# Mutating a nanobody against a Pedobacter response regulator

The target is a response regulator from Pedobacter, possibly a single domain of it.

Target sequence: MKKNIYVVEDNDDIRELVHYLLESEGYEVEAFANVSDFEQKFELIKPDALVLDIMLPDGNGMDLCNKIKANASTENMPILLMSANTNALYINKKSTANDFISKPFDIDEFVQKVAKILA

Starting nanobody, numbered sequentially along its chain: QVQLVESGGGLVQTGGSLRLSCAASGRTSSLWTMGWFRQAPGKEREFVSSIYVSVGATFYANSVKGRFTISRDNAKNTVYLQMNSLKAEDTAVYYCAATEPRPRSFSDPADFAYWGQGTQVTVSS

Computed backbone of the complex, before any changes:
């Protein structure tokens, strides 16, 4: 049974790369360029995990993560945050996400972190 | 068309460092991955490291992780390989290479369409 992952990333090149990497690992992937399109689909159909960029054109991915984790029906949703900010301690203190990765990223590290949060 | 020119090779003692550069010219906006391969005498060309140029995502061969760092300077269309803690087994001709857009891999030489002339790295004991 294939795991289903939603990706929210506004940069076309990063979104395409992440889509490709996850599909290559055998996941089903749906990728969104903004929070609005993601939320429309997420309201109807829940994935097995989320990959969220923190800086999005119509919202903040950390706030979105915290909102999802605060809702009892989605509190166990595995979430990986992507950030241009390399301050891991700050992100860990302010975030309810399962893990995070800094951009630019190591490809093996990205794939391993996604697999880890789904385990 | 894309042209790749390597520089920075040379002779260094074990434990030393070198920084390789690869300057790209031509239609570089179509490149997705640039990287480094190496070929020692009597051996097949092997992957060293690559970088997805537009976003800076990196990939490394296990034999060089922790010792080599690939980076880019998009303003100069240049990719660098910082090689630290060099060992005798790192002796090789180092080639810069680049893919066309949408490669199937970041490490298979068959996916790299453009190649530089190579620069010699020699690590002596």
């Amino acid at each position: 049974m294939k795991k289903n992952i939603y990706v929210v990333e506004d940069n076309d090149d990063i979104r395409e790369l992440v889509h490709y990497l996850l599909e290559s690992e055998g996941y089903e992937v749906e990728a969104f360029a903004n929070v609005s399109d993601f939320e429309q689909k997420f309201e109807l159909i829940k994935p097995d995990a989320l990959v969220l960029d923190i800086m999005l054109p119509d919202g903040n991915g950390m706030d979105l993560c915290n909102k999802i984790k605060a809702n009892a029906s989605t509190e166990n949703m595995p979430i990986l945050l992507m950030s241009a900010n390399t301050n891991a301690l700050y992100i860990n203190k302010k975030s309810t996400a399962n893990d995070f990765i800094s951009k630019p990223f190591d490809i093996d590290e990205f794939v391993q972190k996604v697999a880890k949060i789904l385990a | 068309q894309v042209q790749l020119v390597e520089s920075g090779g040379g002779l260094v003692q074990t434990g030393g460092s070198l920084r390789l550069s690869c300057a790209a010219s031509g239609r570089t906006s179509s490149l997705w991955t640039m990287g480094w391969f190496r070929q020692a005498p009597g051996k097949e060309r092997e992957f060293v490291s690559s970088i997805y140029v537009s976003v800076g995502a990196t990939f490394y061969a296990n034999s060089v992780k922790g010792r080599f760092t690939i980076s880019r300077d998009n303003a100069k269309n240049t990719v660098y390989l910082q090689m630290n803690s060099l060992k005798a087994e790192d002796t090789a001709v180092y080639y810069c290479a680049a893919t066309e857009p949408r490669p199937r891999s970041f490490s298979d030489p068959a996916d790299f369409a453009y190649w530089g002339q190579g620069t010699q790295v020699t690590v002596s004991s």

Every structure and every verdict on binding here is computed rather than measured.

## Trial 1: Y52H

Y52, in the binder's CDR2 loop, rests against the target's helical residue L17. Replacing it with histidine is predicted to stabilize the complex greatly, and the mutant becomes the baseline, the design on which further mutations are made and judged. H52 still rests against L17, so the contacts do not explain the gain, though a smaller ring may fit more easily.

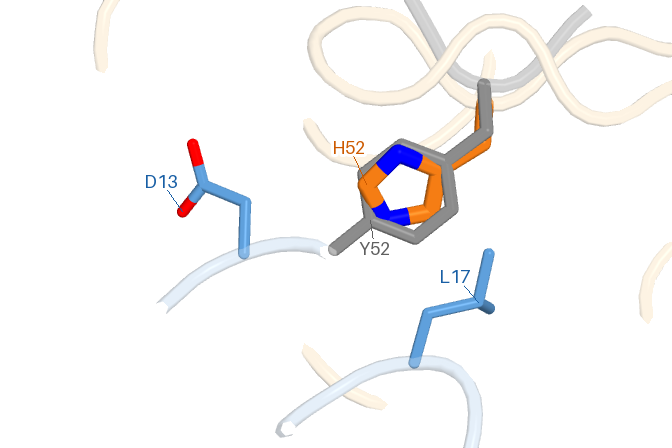
Y52H beside target D13 and L17, with the old side chain in gray, the new one in orange and the target's residues in blue. The close-ups each come from a single predicted structure, whose polar contacts are dashed; a bond that most other predictions lack is treated as absent in the text.

## Trial 2: S105Q

In the binder's CDR3 loop, S105 makes a backbone hydrogen bond to target Y20. Glutamine here is predicted to be harmless but no help, and the baseline stands. Q105 only grazes Y20, and binder W32 loses its contact with target E16, which suggests that neither original interaction is essential.

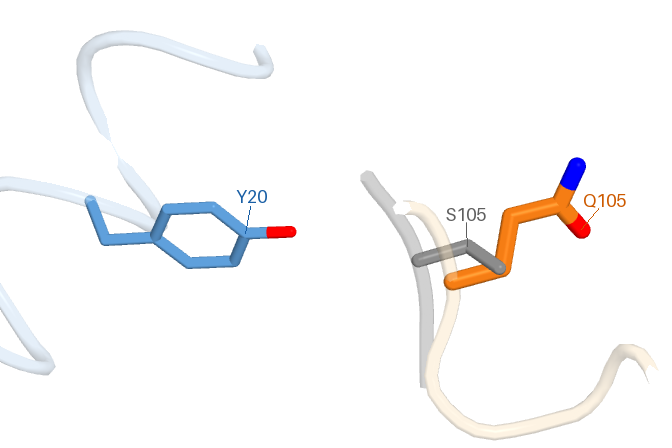
S105Q with target Y20.

## Trial 3: V55I

Binder V55, in CDR2, nestles among D13, I14 and L17 on a target helix. Isoleucine adds just one carbon, and is predicted to be very harmful. I55 reaches the same residues, but its neighbor S54 no longer lies snugly against D13. The extra bulk may nudge the loop out of place, and valine stays.

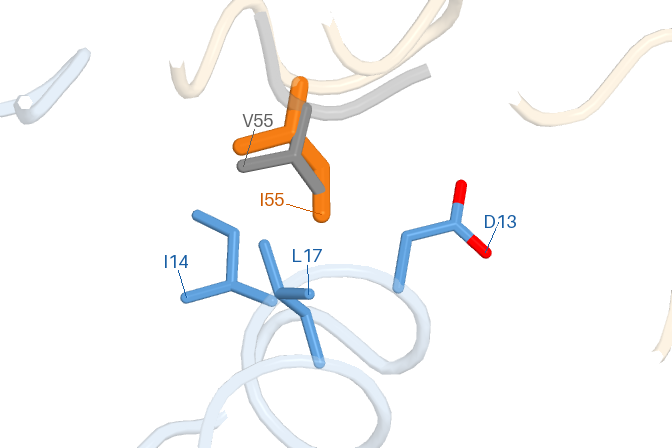
V55I with target D13, I14 and L17.

## Trial 4: V55L

The same valine, set against target D13, I14 and L17, now becomes leucine. The mutation is predicted to destabilize the complex severely and is dropped. No reliable bound arrangement emerges, so the new contacts are unknown. Taken with isoleucine, the result suggests a site with little spare room, wherever the side chain branches.

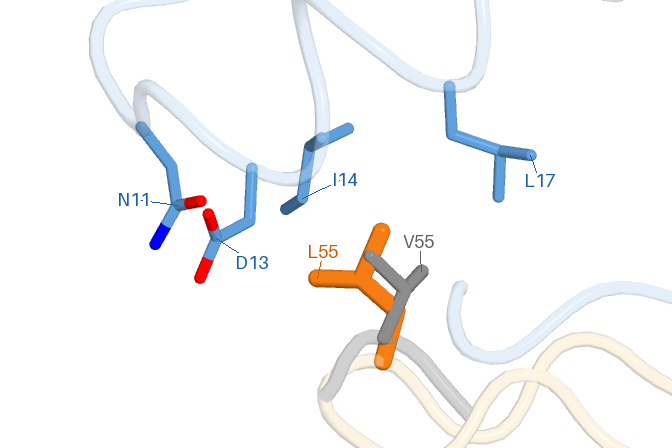
V55L with target N11, D13, I14 and L17.

## Trial 5: S54H and T58I

Two CDR2 residues change together: S54, which touches and hydrogen-bonds to target D13, and T58, whose backbone pairs with that of target F105 and I107. The combination is predicted to be harmful and is not kept.

I58 preserves the backbone pairing and adds contact with target D106, while H54 touches D13 without a hydrogen bond. Losing that bond is a plausible cause, but the two mutations cannot be separated here.

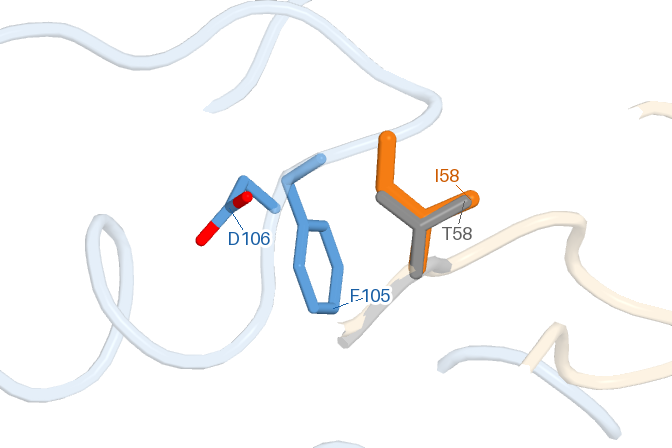
T58I with target F105 and D106.

## Trial 6: R102N

R102 in the binder's CDR3 forms a salt bridge with target E16. Swapping in asparagine is predicted to destabilize the complex, so the baseline keeps arginine. Shorter and uncharged, N102 scarcely reaches E16, and it probably gives up the charge attraction without offering anything in return.

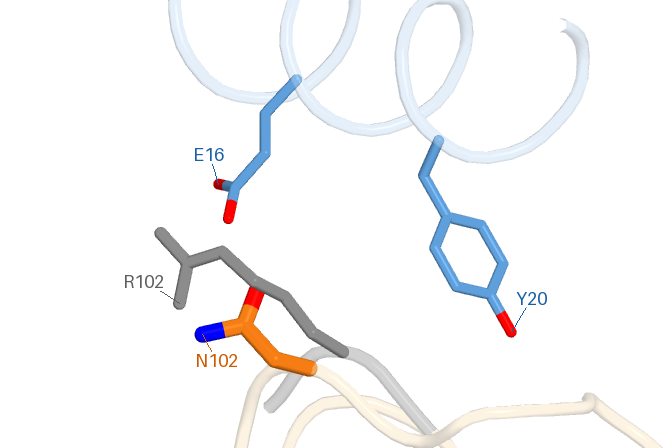
R102N with target E16 and Y20.

## Trial 7: H52Y and V55A

Binder H52, which lies against target L17, reverts to tyrosine, while V55, which meets target D13, I14 and L17, shrinks to alanine. Together they are predicted to be very harmful, and both are discarded.

The binder cannot be placed on the target with confidence. Alanine may leave a hydrophobic gap, but the reversion undoes a large predicted gain and could account for the loss by itself.

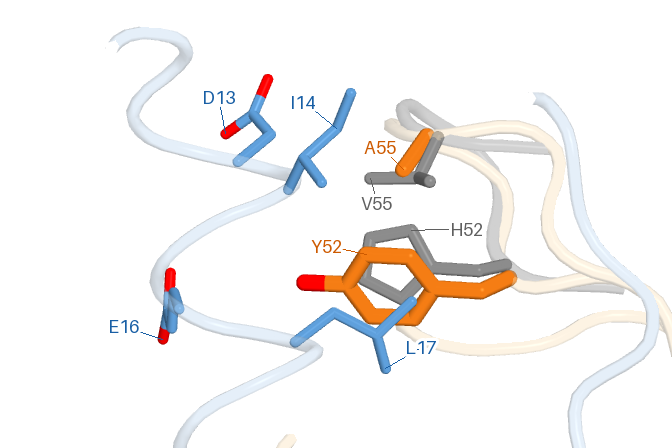
V55A and H52Y with target D13, I14, E16 and L17.

## Trial 8: R102N and R104K

Both CDR3 arginines change: R102, the salt-bridge partner of target E16, and R104, which makes a backbone hydrogen bond to target Y20. Predicted stability is essentially unchanged, and the baseline remains.

N102 again hardly meets E16, and K104 retains the backbone bond. Since R102N alone is predicted to be harmful, lysine seems to offset its cost, although the contacts do not show how.

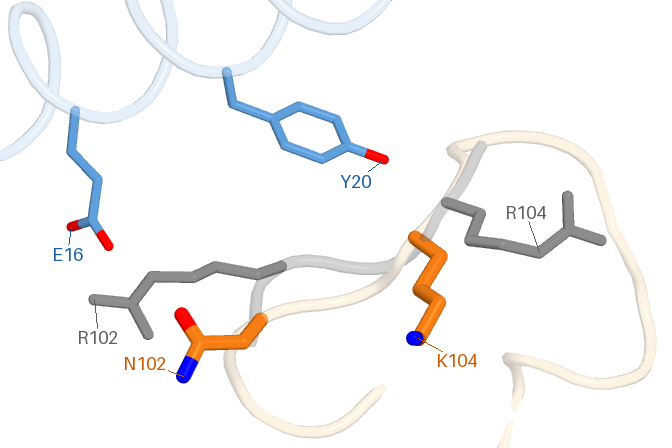
R102N and R104K with target E16 and Y20.

## Trial 9: G56F

G56 in the binder's CDR2 has no side chain and only brushes the target loop residues P104 and F105. Phenylalanine at this position is predicted to be helpful, and it joins the baseline.

F56 lies against P104, and the gain probably comes from covering proline's nonpolar ring. The interface also shifts elsewhere. Binder R104 settles against target Y20, while W32 leaves target E16, S54 sits less closely on target D13, and the salt bridge from R102 to E16 disappears.

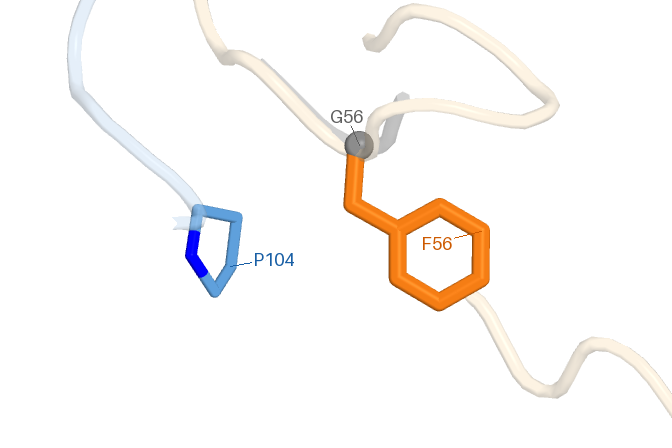
G56F with target P104.

## Trial 10: R102G

In the new baseline, binder R102 has no lasting contact with the target. Cutting it back to glycine is predicted to stabilize the complex, and the mutation is carried forward.

G102 makes no steady contact either, but its neighbors adjust. P103 now leans on target E16 and Y20, and S105 gains a backbone hydrogen bond to Y20, although R104 no longer presses against that tyrosine. Glycine's flexibility may let CDR3 settle into a better shape. Asparagine offers less of that freedom, and in trial 6 it replaces an arginine that still has a salt bridge to lose.

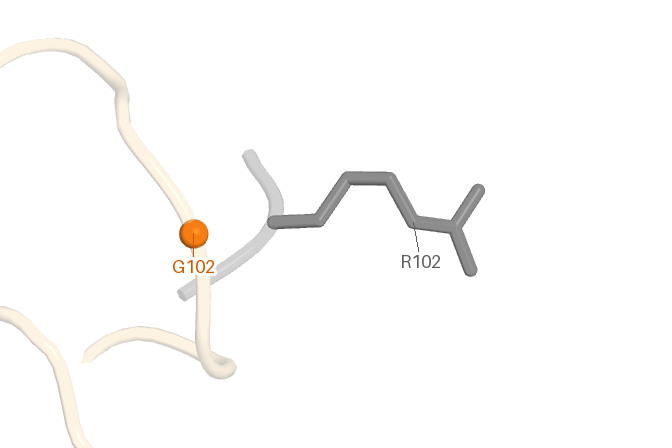
R102G, with no target residue near enough to be drawn.

## Trial 11: R104F

Binder R104, linked to target Y20 by a backbone hydrogen bond, becomes phenylalanine. The prediction is a large destabilization, so arginine is retained. F104 keeps the bond, but neighboring P103 loses its hold on target E16 and Y20. A rigid, bulky ring may disturb the loop shape that brings the proline to the surface.

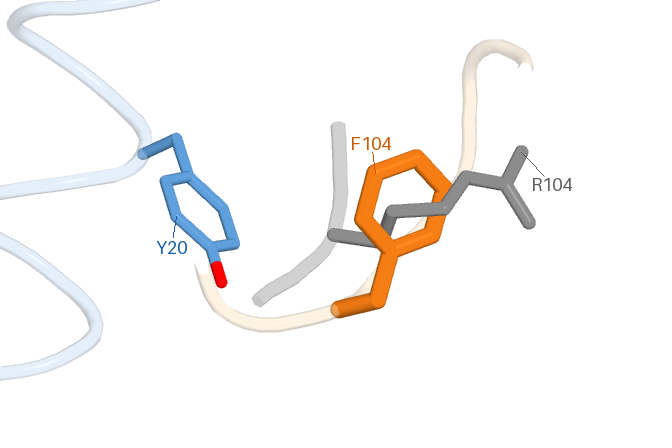
R104F with target Y20.

## Trial 12: F106W

F106 in the binder's CDR3 spans the hydrophobic target residues L17 and I107. Enlarging it to tryptophan is predicted to be very harmful, and the baseline is unchanged. W106 keeps both partners and also reaches target Y20 and L21, so lost contacts are not the explanation. The larger ring may crowd the site, since touching more residues need not mean fitting better.

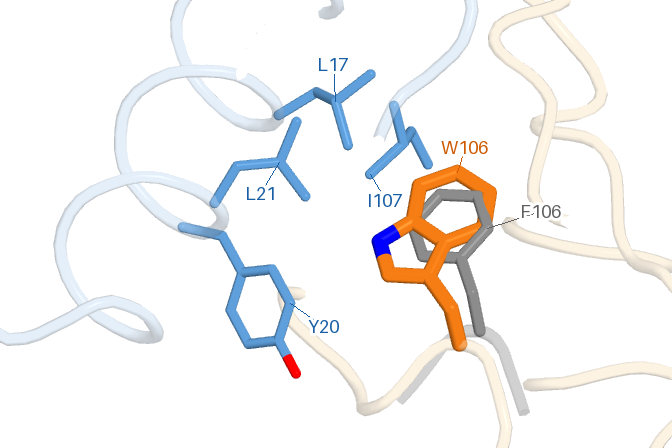
F106W with target L17, Y20, L21 and I107.

## Trial 13: F59Y

Binder F59, in CDR2, lies across target I107 and D108. Adding a hydroxyl to make tyrosine is predicted to be harmless, though with no gain it is not adopted. Y59 has the same partners, which suggests that the hydroxyl is accommodated but contributes little.

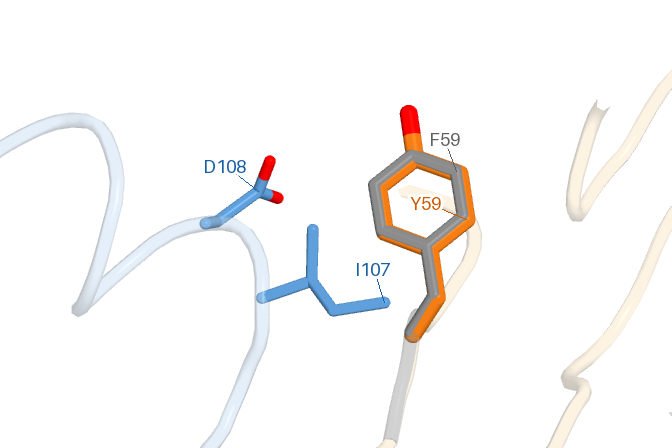
F59Y with target I107 and D108.

## Trial 14: A57Y

The small CDR2 residue A57 tucks against target F105 and I107. Tyrosine in its place is predicted to destabilize the complex strongly and is rejected. The modelled complex is too uncertain to show new contacts. A large ring probably cannot fit in the space of a methyl group, and it might pry apart the backbone pairing at binder T58.

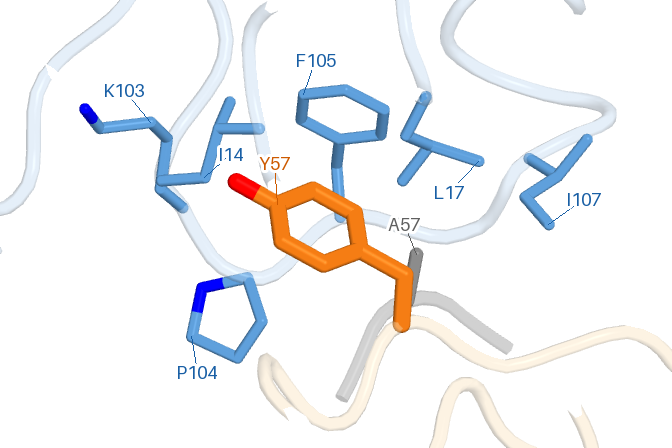
A57Y with target I14, L17, K103, P104, F105 and I107.

## Trial 15: S54D

Binder S54, which hydrogen-bonds to target D13, becomes aspartate. This mutation is predicted to be harmful, and serine stays. D54 puts a negative charge close to that of D13, so repulsion likely replaces a favorable bond. Histidine in trial 5 also lacks the bond, consistent with a preference for serine's small hydroxyl group.

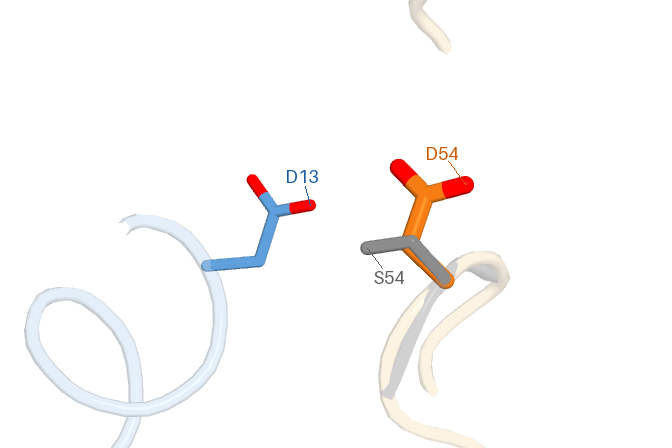
S54D with target D13.

## Trial 16: T58D and S105L

T58 in CDR2 pairs its backbone with target F105 and I107, and S105 in CDR3 makes a backbone hydrogen bond to target Y20. Changing them to aspartate and leucine is predicted to be highly destabilizing, and neither is kept.

No trustworthy binding geometry results, and neither mutation can be singled out. One possibility is that D58 brings negative charge too near the target's acidic D106 and D108; another is that L105 upsets CDR3.

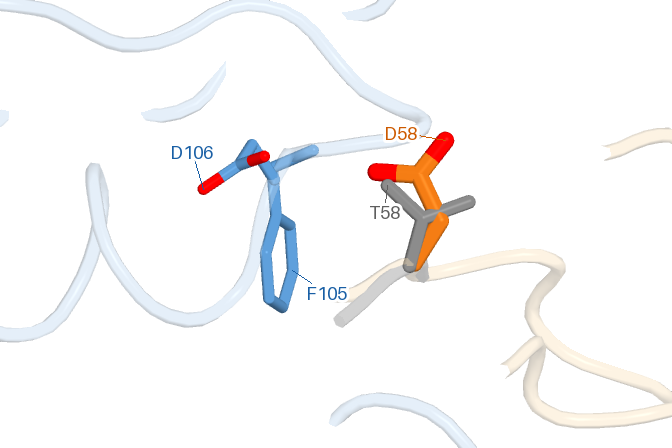
T58D with target F105 and D106.

## Trial 17: F56L and F59L

Two CDR2 phenylalanines become leucines: F56, which covers target P104, and F59, which touches target I107 and D108. The pair is predicted to be helpful and enters the baseline.

L56 still covers P104, while L59 keeps I107 and lets go of D108. Smaller hydrophobic side chains may fit these nonpolar partners more comfortably, though the credit cannot be divided between them. Neither position appears to need an aromatic ring.

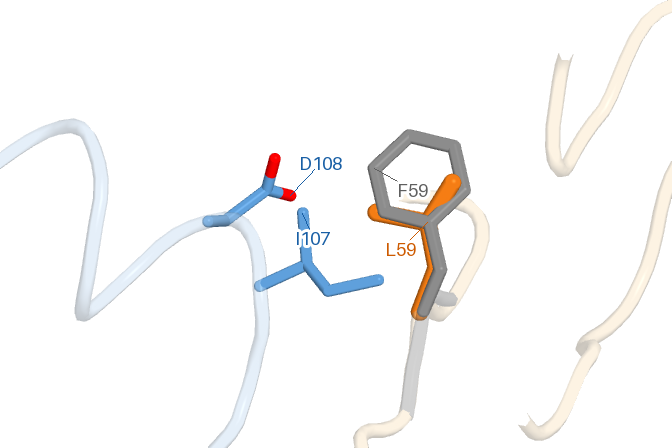
F59L with target I107 and D108.

## The final design: Y52H, G56L, F59L and R102G

The best design overall carries these four mutations. It is predicted to form a far more stable complex than the starting nanobody, and its interface is modelled with confidence.

Final sequence: QVQLVESGGGLVQTGGSLRLSCAASGRTSSLWTMGWFRQAPGKEREFVSSIHVSVLATLYANSVKGRFTISRDNAKNTVYLQMNSLKAEDTAVYYCAATEPGPRSFSDPADFAYWGQGTQVTVSS

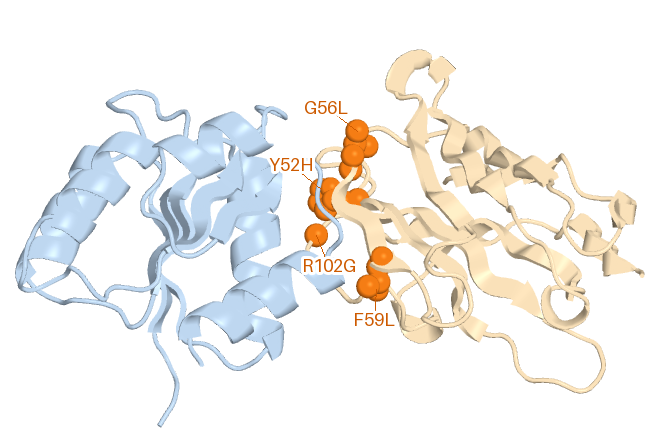
The whole final complex, with the target in pale blue, the binder in pale orange and the side chains that differ from the start as orange spheres.

## What this target wants from a binder

The predictions favor a closely fitted CDR2 with side chains of modest size. Along the target helix, binder H52 joins W32 of CDR1 against L17, V55 fills the space by D13, I14 and L17, and S54 offers D13 a hydrogen bond. On the target stretch from P104 to I107, the preference is for hydrophobic side chains at binder positions 56 and 59, with two leucines the best pair tried, a small alanine at 57, and intact backbone pairing at T58.

In CDR3, the predictions favor phenylalanine at 106, bridging target L17 and I107. They also favor a loop shape that lays P103 against target E16 and Y20 and lets R104 and S105 make backbone hydrogen bonds to Y20. Glycine at 102 appears to support that shape once the salt bridge to E16 is gone.

The predictions argue against extra bulk at binder positions 55, 57 and 106, tyrosine at 52, phenylalanine at 104, and a negative charge facing target D13.